The target is an immunoglobulin-like domain of human filamin-B, an actin-crosslinking protein. The site comprises an exposed strand edge, a neighboring hydrophobic surface and the surrounding loops.

Target sequence: GSSGSSGRVKESITRTSRAPSVATVGSICDLNLKIPEINSSDMSAHVTSPSGRVTEAEIVPMGKNSHCVRFVPQEMGVHTVSVKYRGQHVTGSPFQFTVGPLGEGG

Starting 91-residue minibinder: MKLLKEEKVIIKEGGYTFYFARLLLQRPSDPKNLIIHPEVIVEDSKGKEIYIGMDFIIPAKYEDYVKKNAKEILKDFIDNFLENFRKQYLQ

Predicted starting complex, target first:
């Protein structure tokens, strides 16, 4: 078609409210990273909950260049995990996932 | 360990190569639980491997839910990862 869809620039990329849940409140969530030339002592990790509460996530060294970021969600909804090395986001950070009912409700 | 979905990702941006992303189900020793495991492997500009994987521990009764939604779960993981990766290289 010759007719342009120029008004579609605002077409929704807002899908977070409809993303499938992958965890429940209280689930242990591990983010496992193997990234060259990064040590755990210079890393920091923070989880932002849907309400905006920010908590520090535990970082466990798993060997050379291997790190585990562990946290336990306390709210339902989209959580954002920011992992930084010397103040800079590691590859792919921040990470997002949805906590909520897993298809069978109360 | 069971592979639910895999996307072979051939994207070369900023000297990085995305090789694949996949979603696995893992069975821990406690039979009441399952682990949802999305992961991605990327090669950096120096040819070194970057691995990013998540473990979400959930009740085992939700296995059919995970299988039914596997495509969307993996898509959401890939989309978020690529969006943030591109921000690092489009600035």
């Amino acid at each position: 078609g010759s007719s342009g869809s120029s008004g579609r620039v605002k077409e929704s990329i807002t899908r977070t409210s409809r993303a499938p849940s992958v965890a429940t409140v209280g689930s242990i969530c591990d983010l496992n990273l193997k990234i060259p030339e990064i040590n755990s002592s210079d890393m920091s990790a923070h989880v932002t909950s849907p309400s905006g509460r920010v908590t520090e996530a535990e970082i466990v060294p798993m060997g050379k260049n291997s790190h585990c970021v562990r946290f336990v969600p306390q709210e339902m909804g989209v959580h954002t995990v920011s992992v930084k090395y010397r103040g800079q986001h590691v590859t792919g950070s921040p990470f997002q996932f949805t906590v909520g009912p897993l298809g069978e409700g109360g | 360990m069971k592979l639910l979905k895999e996307e072979k990702v051939i994207i070369k941006e900023g000297g990085y190569t995305f090789y694949f992303a996949r979603l696995l189900l893992q069975r821990p020793s406690d039979p009441k639980n399952l682990i949802i495991h999305p992961e991605v492997i990327v090669e950096d500009s120096k040819g070194k491997e970057i691995y990013i994987g998540m473990d979400f521990i959930i009740p085992a009764k939700y296995e059919d839910y995970v299988k039914k939604n596997a495509k969307e779960i993996l898509k959401d993981f890939i989309d978020n990862f690529l969006e943030n990766f591109r921000k690092q290289y489009l600035q």

Initially, the binder's fourth strand pairs with target residues Ile28 to Lys34, while its helix lies against target Pro20, Val22 and the stretch from Val90 to Gln96. All structures and outcomes here are computed, and none has been measured in a laboratory. Residues belong to the binder unless marked as the target's, and each design is compared with the working design, the best so far.

## Design 1

What does p.Gly53Ser/p.Ile57Tyr do in the pairing strand?

Prediction: Computed binding goes up, and this becomes the working design. Ser53 keeps glycine's backbone pairing with target Asn32 and adds a hydrogen bond to it. Tyr57, like isoleucine, rests against target Ile28, and Ile50 now reaches target Ile35. Serine may also steady the strand, but neither mutation is tested alone.

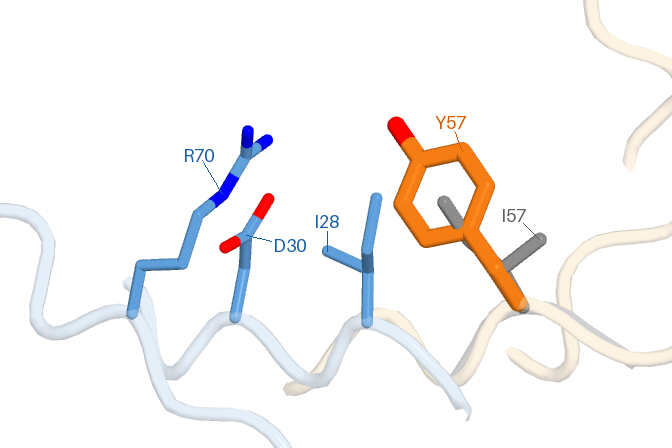
Mutation p.Ile57Tyr (old side chain gray, new orange) beside target Ile28, Asp30 and Arg70 (blue). Only one of the repeated predictions is pictured each time, with dashes for its possible hydrogen bonds; the discussion ignores those that don't recur across predictions.

## Design 2

How does the same strand fare with p.Met54Arg/p.Tyr57Arg?

Prediction: Predicted binding is much weaker. Met54 normally nestles against target Leu31, Phe71 and Phe97, and Tyr57 against target Ile28. The variant cannot be placed reliably, so its contacts are unknown. Burying a charge among hydrophobic side chains is a plausible cost.

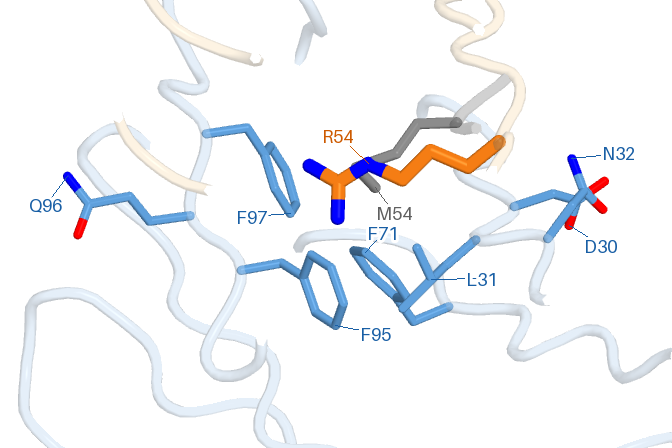
Mutation p.Met54Arg, overlaid on the earlier pose, near target Leu31, Phe71, Phe95 and Phe97.

## Design 3

What follows from p.Ile50Val/p.Asp64Lys, in strand and helix respectively?

Prediction: Computed binding is essentially unchanged. The smaller Val50 still meets target Ile35 and Thr91, so isoleucine's extra carbon seems dispensable. Position 64 has no lasting contact with either charge.

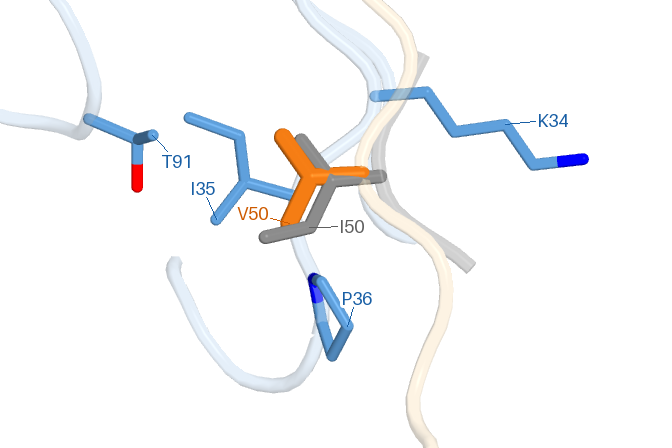
Mutation p.Ile50Val beside target Lys34, Ile35, Pro36 and Thr91.

## Design 4

Do the hydrophobic swaps p.Phe56Met/p.Ile58Val matter at the strand's end?

Prediction: This is a poorer predicted binder. Phe56 touches target Val22, Cys29 and Phe97, whereas methionine meets target Val22 and Ala23. Val58 retains target Leu102, but Asn84 loses its packing against target Gly92 and Ser93. The aromatic ring probably fills its space better, though either mutation could contribute.

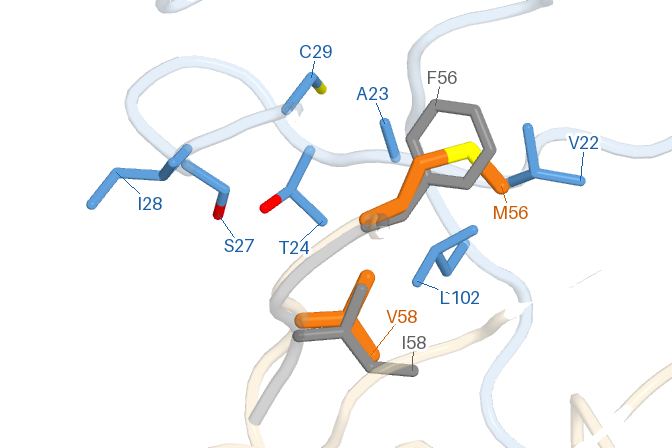
Mutations p.Phe56Met/p.Ile58Val near target Val22, Ala23, Cys29 and Leu102.

## Design 5

What happens when p.Asp55Glu/p.Gln88Ser lengthens a strand side chain and shortens one on the helix?

Prediction: The calculation finds little difference. Glu55 preserves the hydrogen bond to target Asn32 and the backbone pairing with target Asp30, whose like charge stays close. Ser88 gives up glutamine's hydrogen bonds to the backbone of target Val90, Gly92 and Ser93, suggesting these are dispensable.

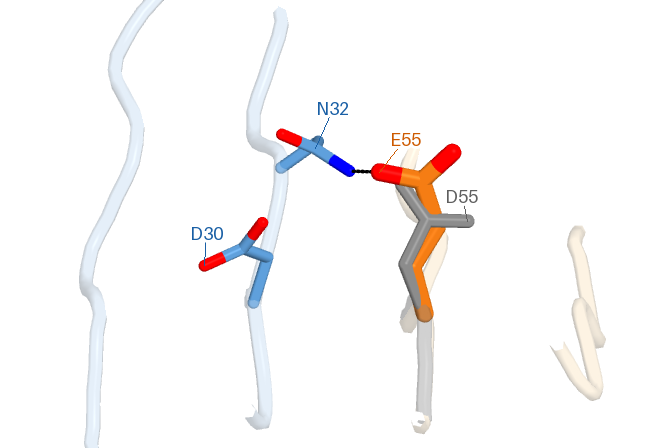
Mutation p.Asp55Glu opposite target Asp30 and Asn32.

## Design 6

How does p.Asp55His/p.Tyr65Leu, in strand and helix, compare?

Prediction: It is strongly disfavored by the calculation. His55 stays paired with target Asp30 but loses the bond to target Asn32. Leu65 forfeits tyrosine's hydrogen bond to the target Ser21 backbone and its packing against target Leu102 and Gly103. Leucine, shorter and lacking a hydroxyl, probably cannot bridge these loops, although its effect is not isolated.

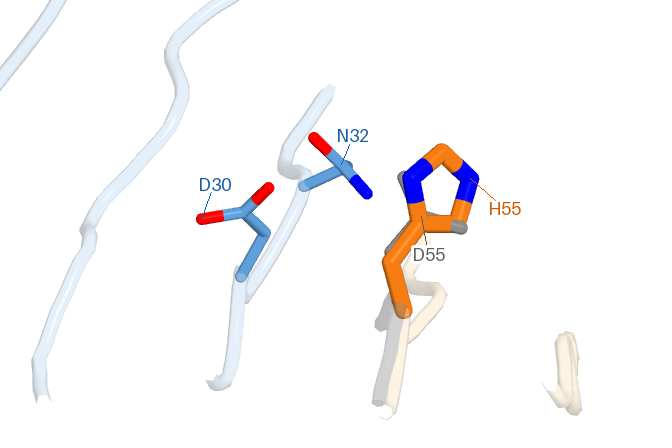
Mutation p.Asp55His opposite target Asp30 and Asn32.

## Design 7

What if p.Asp55Ala/p.Asn80Glu removes an acid from the strand and adds one to the helix?

Prediction: Computed binding goes down sharply. Ala55 keeps its backbone pairing, but positions 53 and 55 lose their side-chain bonds to target Asn32. Residue 80 shifts from target Gln96 to target Phe97 and Thr98, while some packing against target Pro20 and Val22 disappears. The longer, charged glutamate may displace the helix, but the cause remains unresolved.

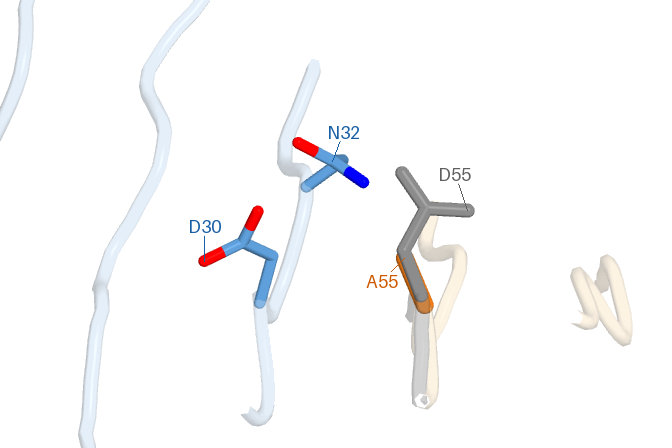
Mutation p.Asp55Ala opposite target Asp30 and Asn32.

## Design 8

What comes of trimming two helix side chains with p.Ile73Ala/p.Asn84Gly?

Prediction: The design comes out far behind in the prediction. Ile73 sits against target Pro20 and Val22, which alanine only grazes. Gly84 loses asparagine's packing along target Gly92 to Pro94 and its hydrogen bond to that backbone. Poorer surface coverage and a more flexible helix could both contribute.

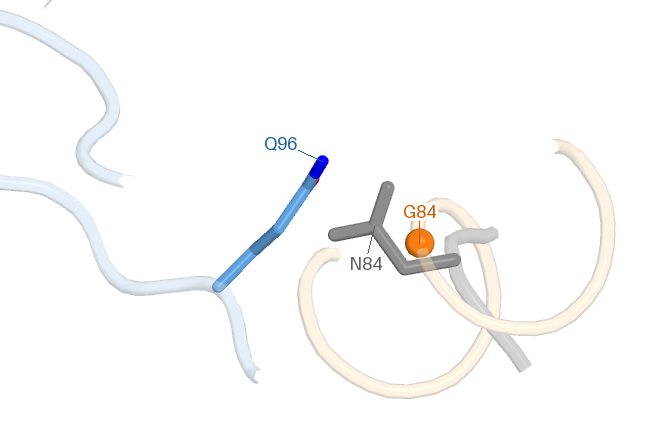
Mutation p.Asn84Gly near target Gln96, with the old binder overlaid on the new pose.

## Design 9

Does p.Arg22Ile/p.Asp64Lys, in the second strand and the helix, make a difference?

Prediction: Predicted binding is stronger, and both mutations enter the working design. Neither position holds a lasting target contact before or after, and Asn84 loses packing against target Pro94, so the contacts do not explain the gain. Isoleucine's preference for strands might help the binder's own fold.

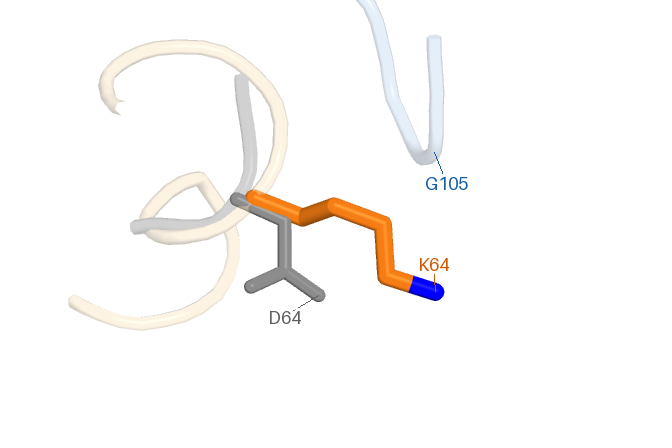
Mutation p.Asp64Lys with target Gly105.

## Design 10

What is the effect of p.Lys61His/p.Tyr89Ser, in a loop and at the helix's end?

Prediction: Computed binding holds about level. Position 61 merely brushes the target's tail with either residue. Ser89 loses tyrosine's hydrogen bond and packing with target Thr91, while Phe81 gains contact with target Phe95, possibly compensating.

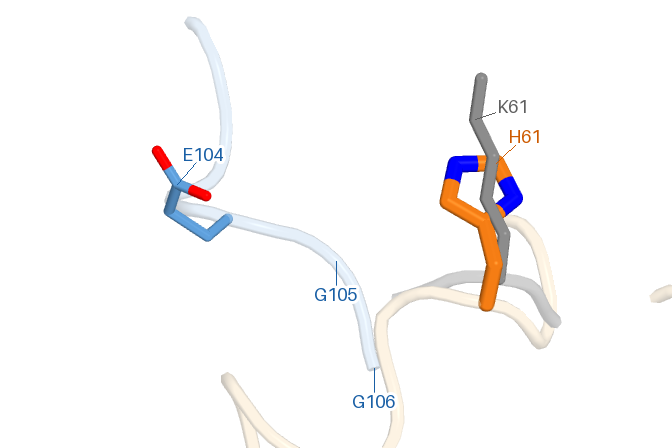
Mutation p.Lys61His near target Glu104, Gly105 and Gly106.

## Design 11

How does the pairing strand respond to the larger rings of p.Ser53His/p.Ile58Trp?

Prediction: The result is a much poorer predicted binder. His53 trades a side-chain hydrogen bond for packing against target Asn32. Trp58 keeps target Leu102 and adds target Ser21 through Thr24, but Tyr57 loses its bond to target Ser27, and Tyr51 its packing against target Lys34. The added bulk may push the strand out of position.

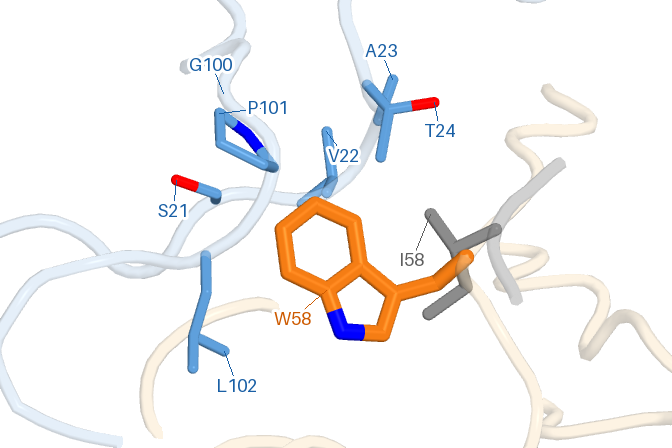
Mutation p.Ile58Trp near target Ser21 to Thr24 and Leu102, with the old binder overlaid on the new pose.

## Design 12

What does p.Asp55Lys/p.Lys64His do, given that it reverses the charge facing target Asp30?

Prediction: Predicted binding stays about the same. Lys55 keeps the backbone pairing and removes the like-charge encounter, but positions 53 and 55 lose their side-chain bonds to target Asn32. These effects may cancel, or both be small. His64, like lysine, makes no lasting contact.

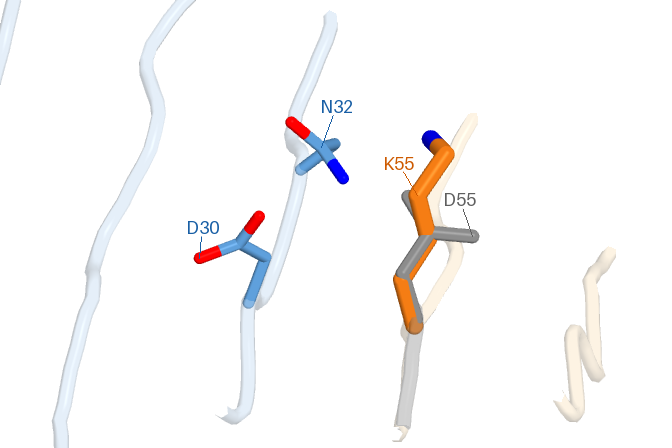
Mutation p.Asp55Lys opposite target Asp30 and Asn32.

## Design 13

How does the helix fare with p.Asp79Thr/p.Asn84Gln?

Prediction: It roughly ties with the working design in the calculation. Gln84 lies along target Gly92 to Pro94 without asparagine's hydrogen bonds, suggesting that covering this loop may suffice. Asn80 loses its contacts with target Pro94 and Gln96, and position 79 stays off the interface.

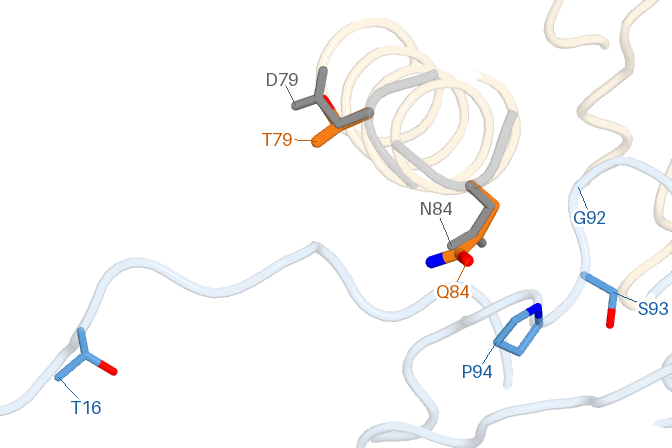
Mutations p.Asp79Thr/p.Asn84Gln with target Thr16, Gly92, Ser93 and Pro94.

## Design 14

What if p.Asp55Asn/p.Asp76Asn neutralizes acids in both strand and helix?

Prediction: Computed binding hardly moves. Asn55 remains paired with target Asp30, shedding both the like charge and the bond to target Asn32. Asn76 still touches target Ala19, and Tyr57 exchanges a bond to target Ser27 for one to target Asp30. Neither charge appears essential.

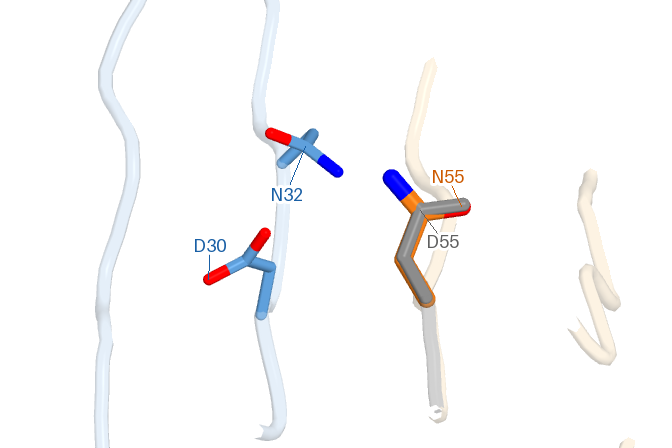
Mutation p.Asp55Asn opposite target Asp30 and Asn32.

## Design 15

Does replacing two helix glutamates through p.Glu72Arg/p.Glu83Val matter?

Prediction: The calculation has no clear preference. Arg72 still leans on target Pro20, probably through the carbon chain that both residues offer, and adds a hydrogen bond to the target Arg18 backbone. Asn80 loses one to target Pro94, while position 83 remains without steady contact.

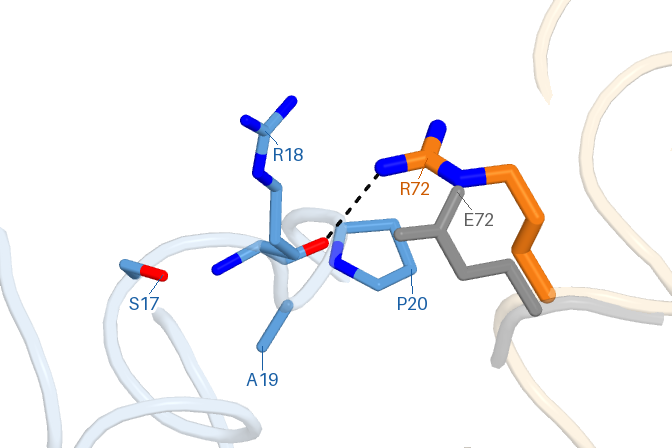
Mutation p.Glu72Arg beside target Ser17, Arg18, Ala19 and Pro20.

## Design 16

What follows from p.Asn69His/p.Ile78Lys, also in the helix?

Prediction: This is a comparable predicted binder. Histidine rests on target Pro20 as asparagine does, so that contact seems to accept either shape. Neither residue at position 78 engages the target steadily.

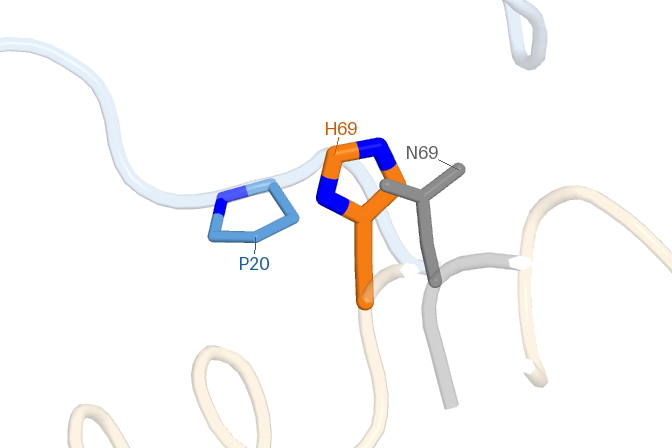
Mutation p.Asn69His beside target Pro20.

## Design 17

How does p.Tyr57Met/p.Asp76Ser, in strand and helix, compare?

Prediction: Predicted binding is little changed. Met57 loses the ring's packing against target Ile28 but keeps the backbone bonds to target Ser27 and Ile28, which may matter more. Ser76 maintains contact with target Ala19.

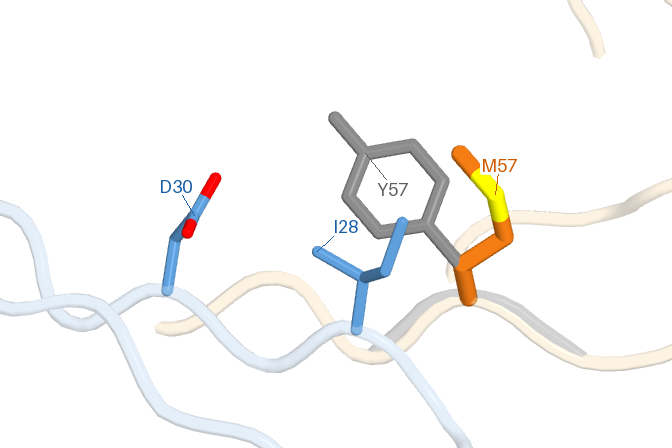
Mutation p.Tyr57Met beside target Ile28 and Asp30.

## Design 18

What happens with p.Ser53Asp/p.Ile73Met, a strand acid plus a more flexible helix side chain?

Prediction: Computed binding remains similar. Asp53 preserves the hydrogen bonds to target Asn32, and Met73 still covers target Pro20 and Val22, so each apparently fills the old role. Meanwhile, Met54 trades target Phe97 for target Phe95, and Asp55 loses its bond to target Asn32.

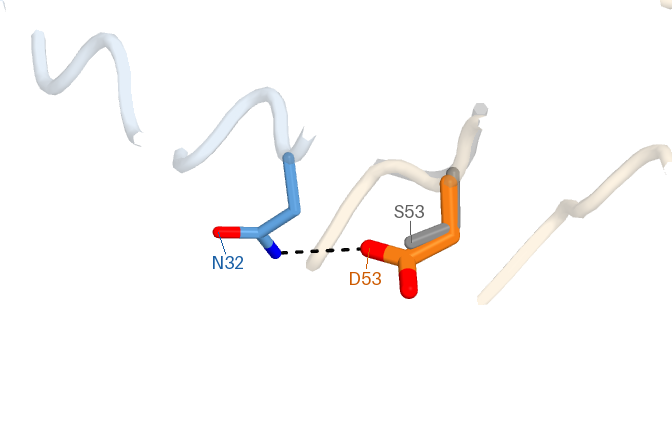
Mutation p.Ser53Asp beside target Asn32.

## What the target wants

Design 9 is the best overall, carrying p.Arg22Ile/p.Gly53Ser/p.Ile57Tyr/p.Asp64Lys, and its predicted binding is far stronger than the starting design's.

Final sequence: MKLLKEEKVIIKEGGYTFYFAILLLQRPSDPKNLIIHPEVIVEDSKGKEIYISMDFYIPAKYEKYVKKNAKEILKDFIDNFLENFRKQYLQ

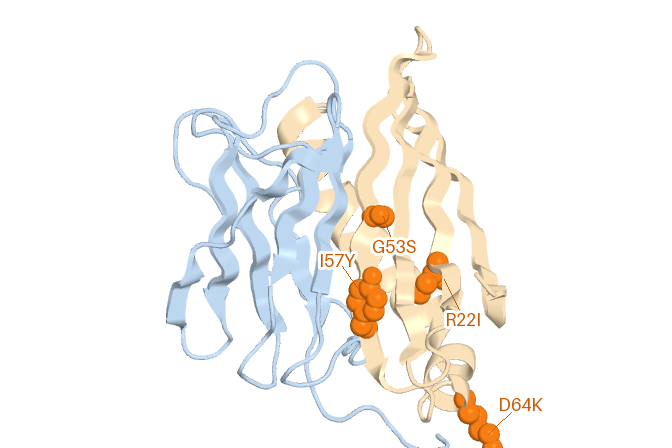
The final complex, with the target pale blue, the binder pale orange and side chains that differ from the start as orange spheres.

The predictions favor a strand whose backbone pairs with the target at positions 51, 53, 55 and 57. Between these, hydrophobic Ile52, Met54 and aromatic Phe56 cover target Cys29, Leu31, Leu33, Phe95 and Phe97. A small polar residue suits position 53, and a moderately sized hydrophobic one suits 58. On the helix, they favor Tyr65 bridging two target loops, a substantial hydrophobic side chain at 73, and asparagine or glutamine at 84. Positions 69, 72, 76, 88 and 89 tolerate the replacements tried, and 55 accepts either charge.

Because mutations come in pairs, individual blame is an inference. With that limit, the predictions argue against a charge at 54, loss of the ring at 56 or 65, large rings at 53 and 58 together, and trimming 73 and 84 together. They also disfavor Ala55 combined with Glu80.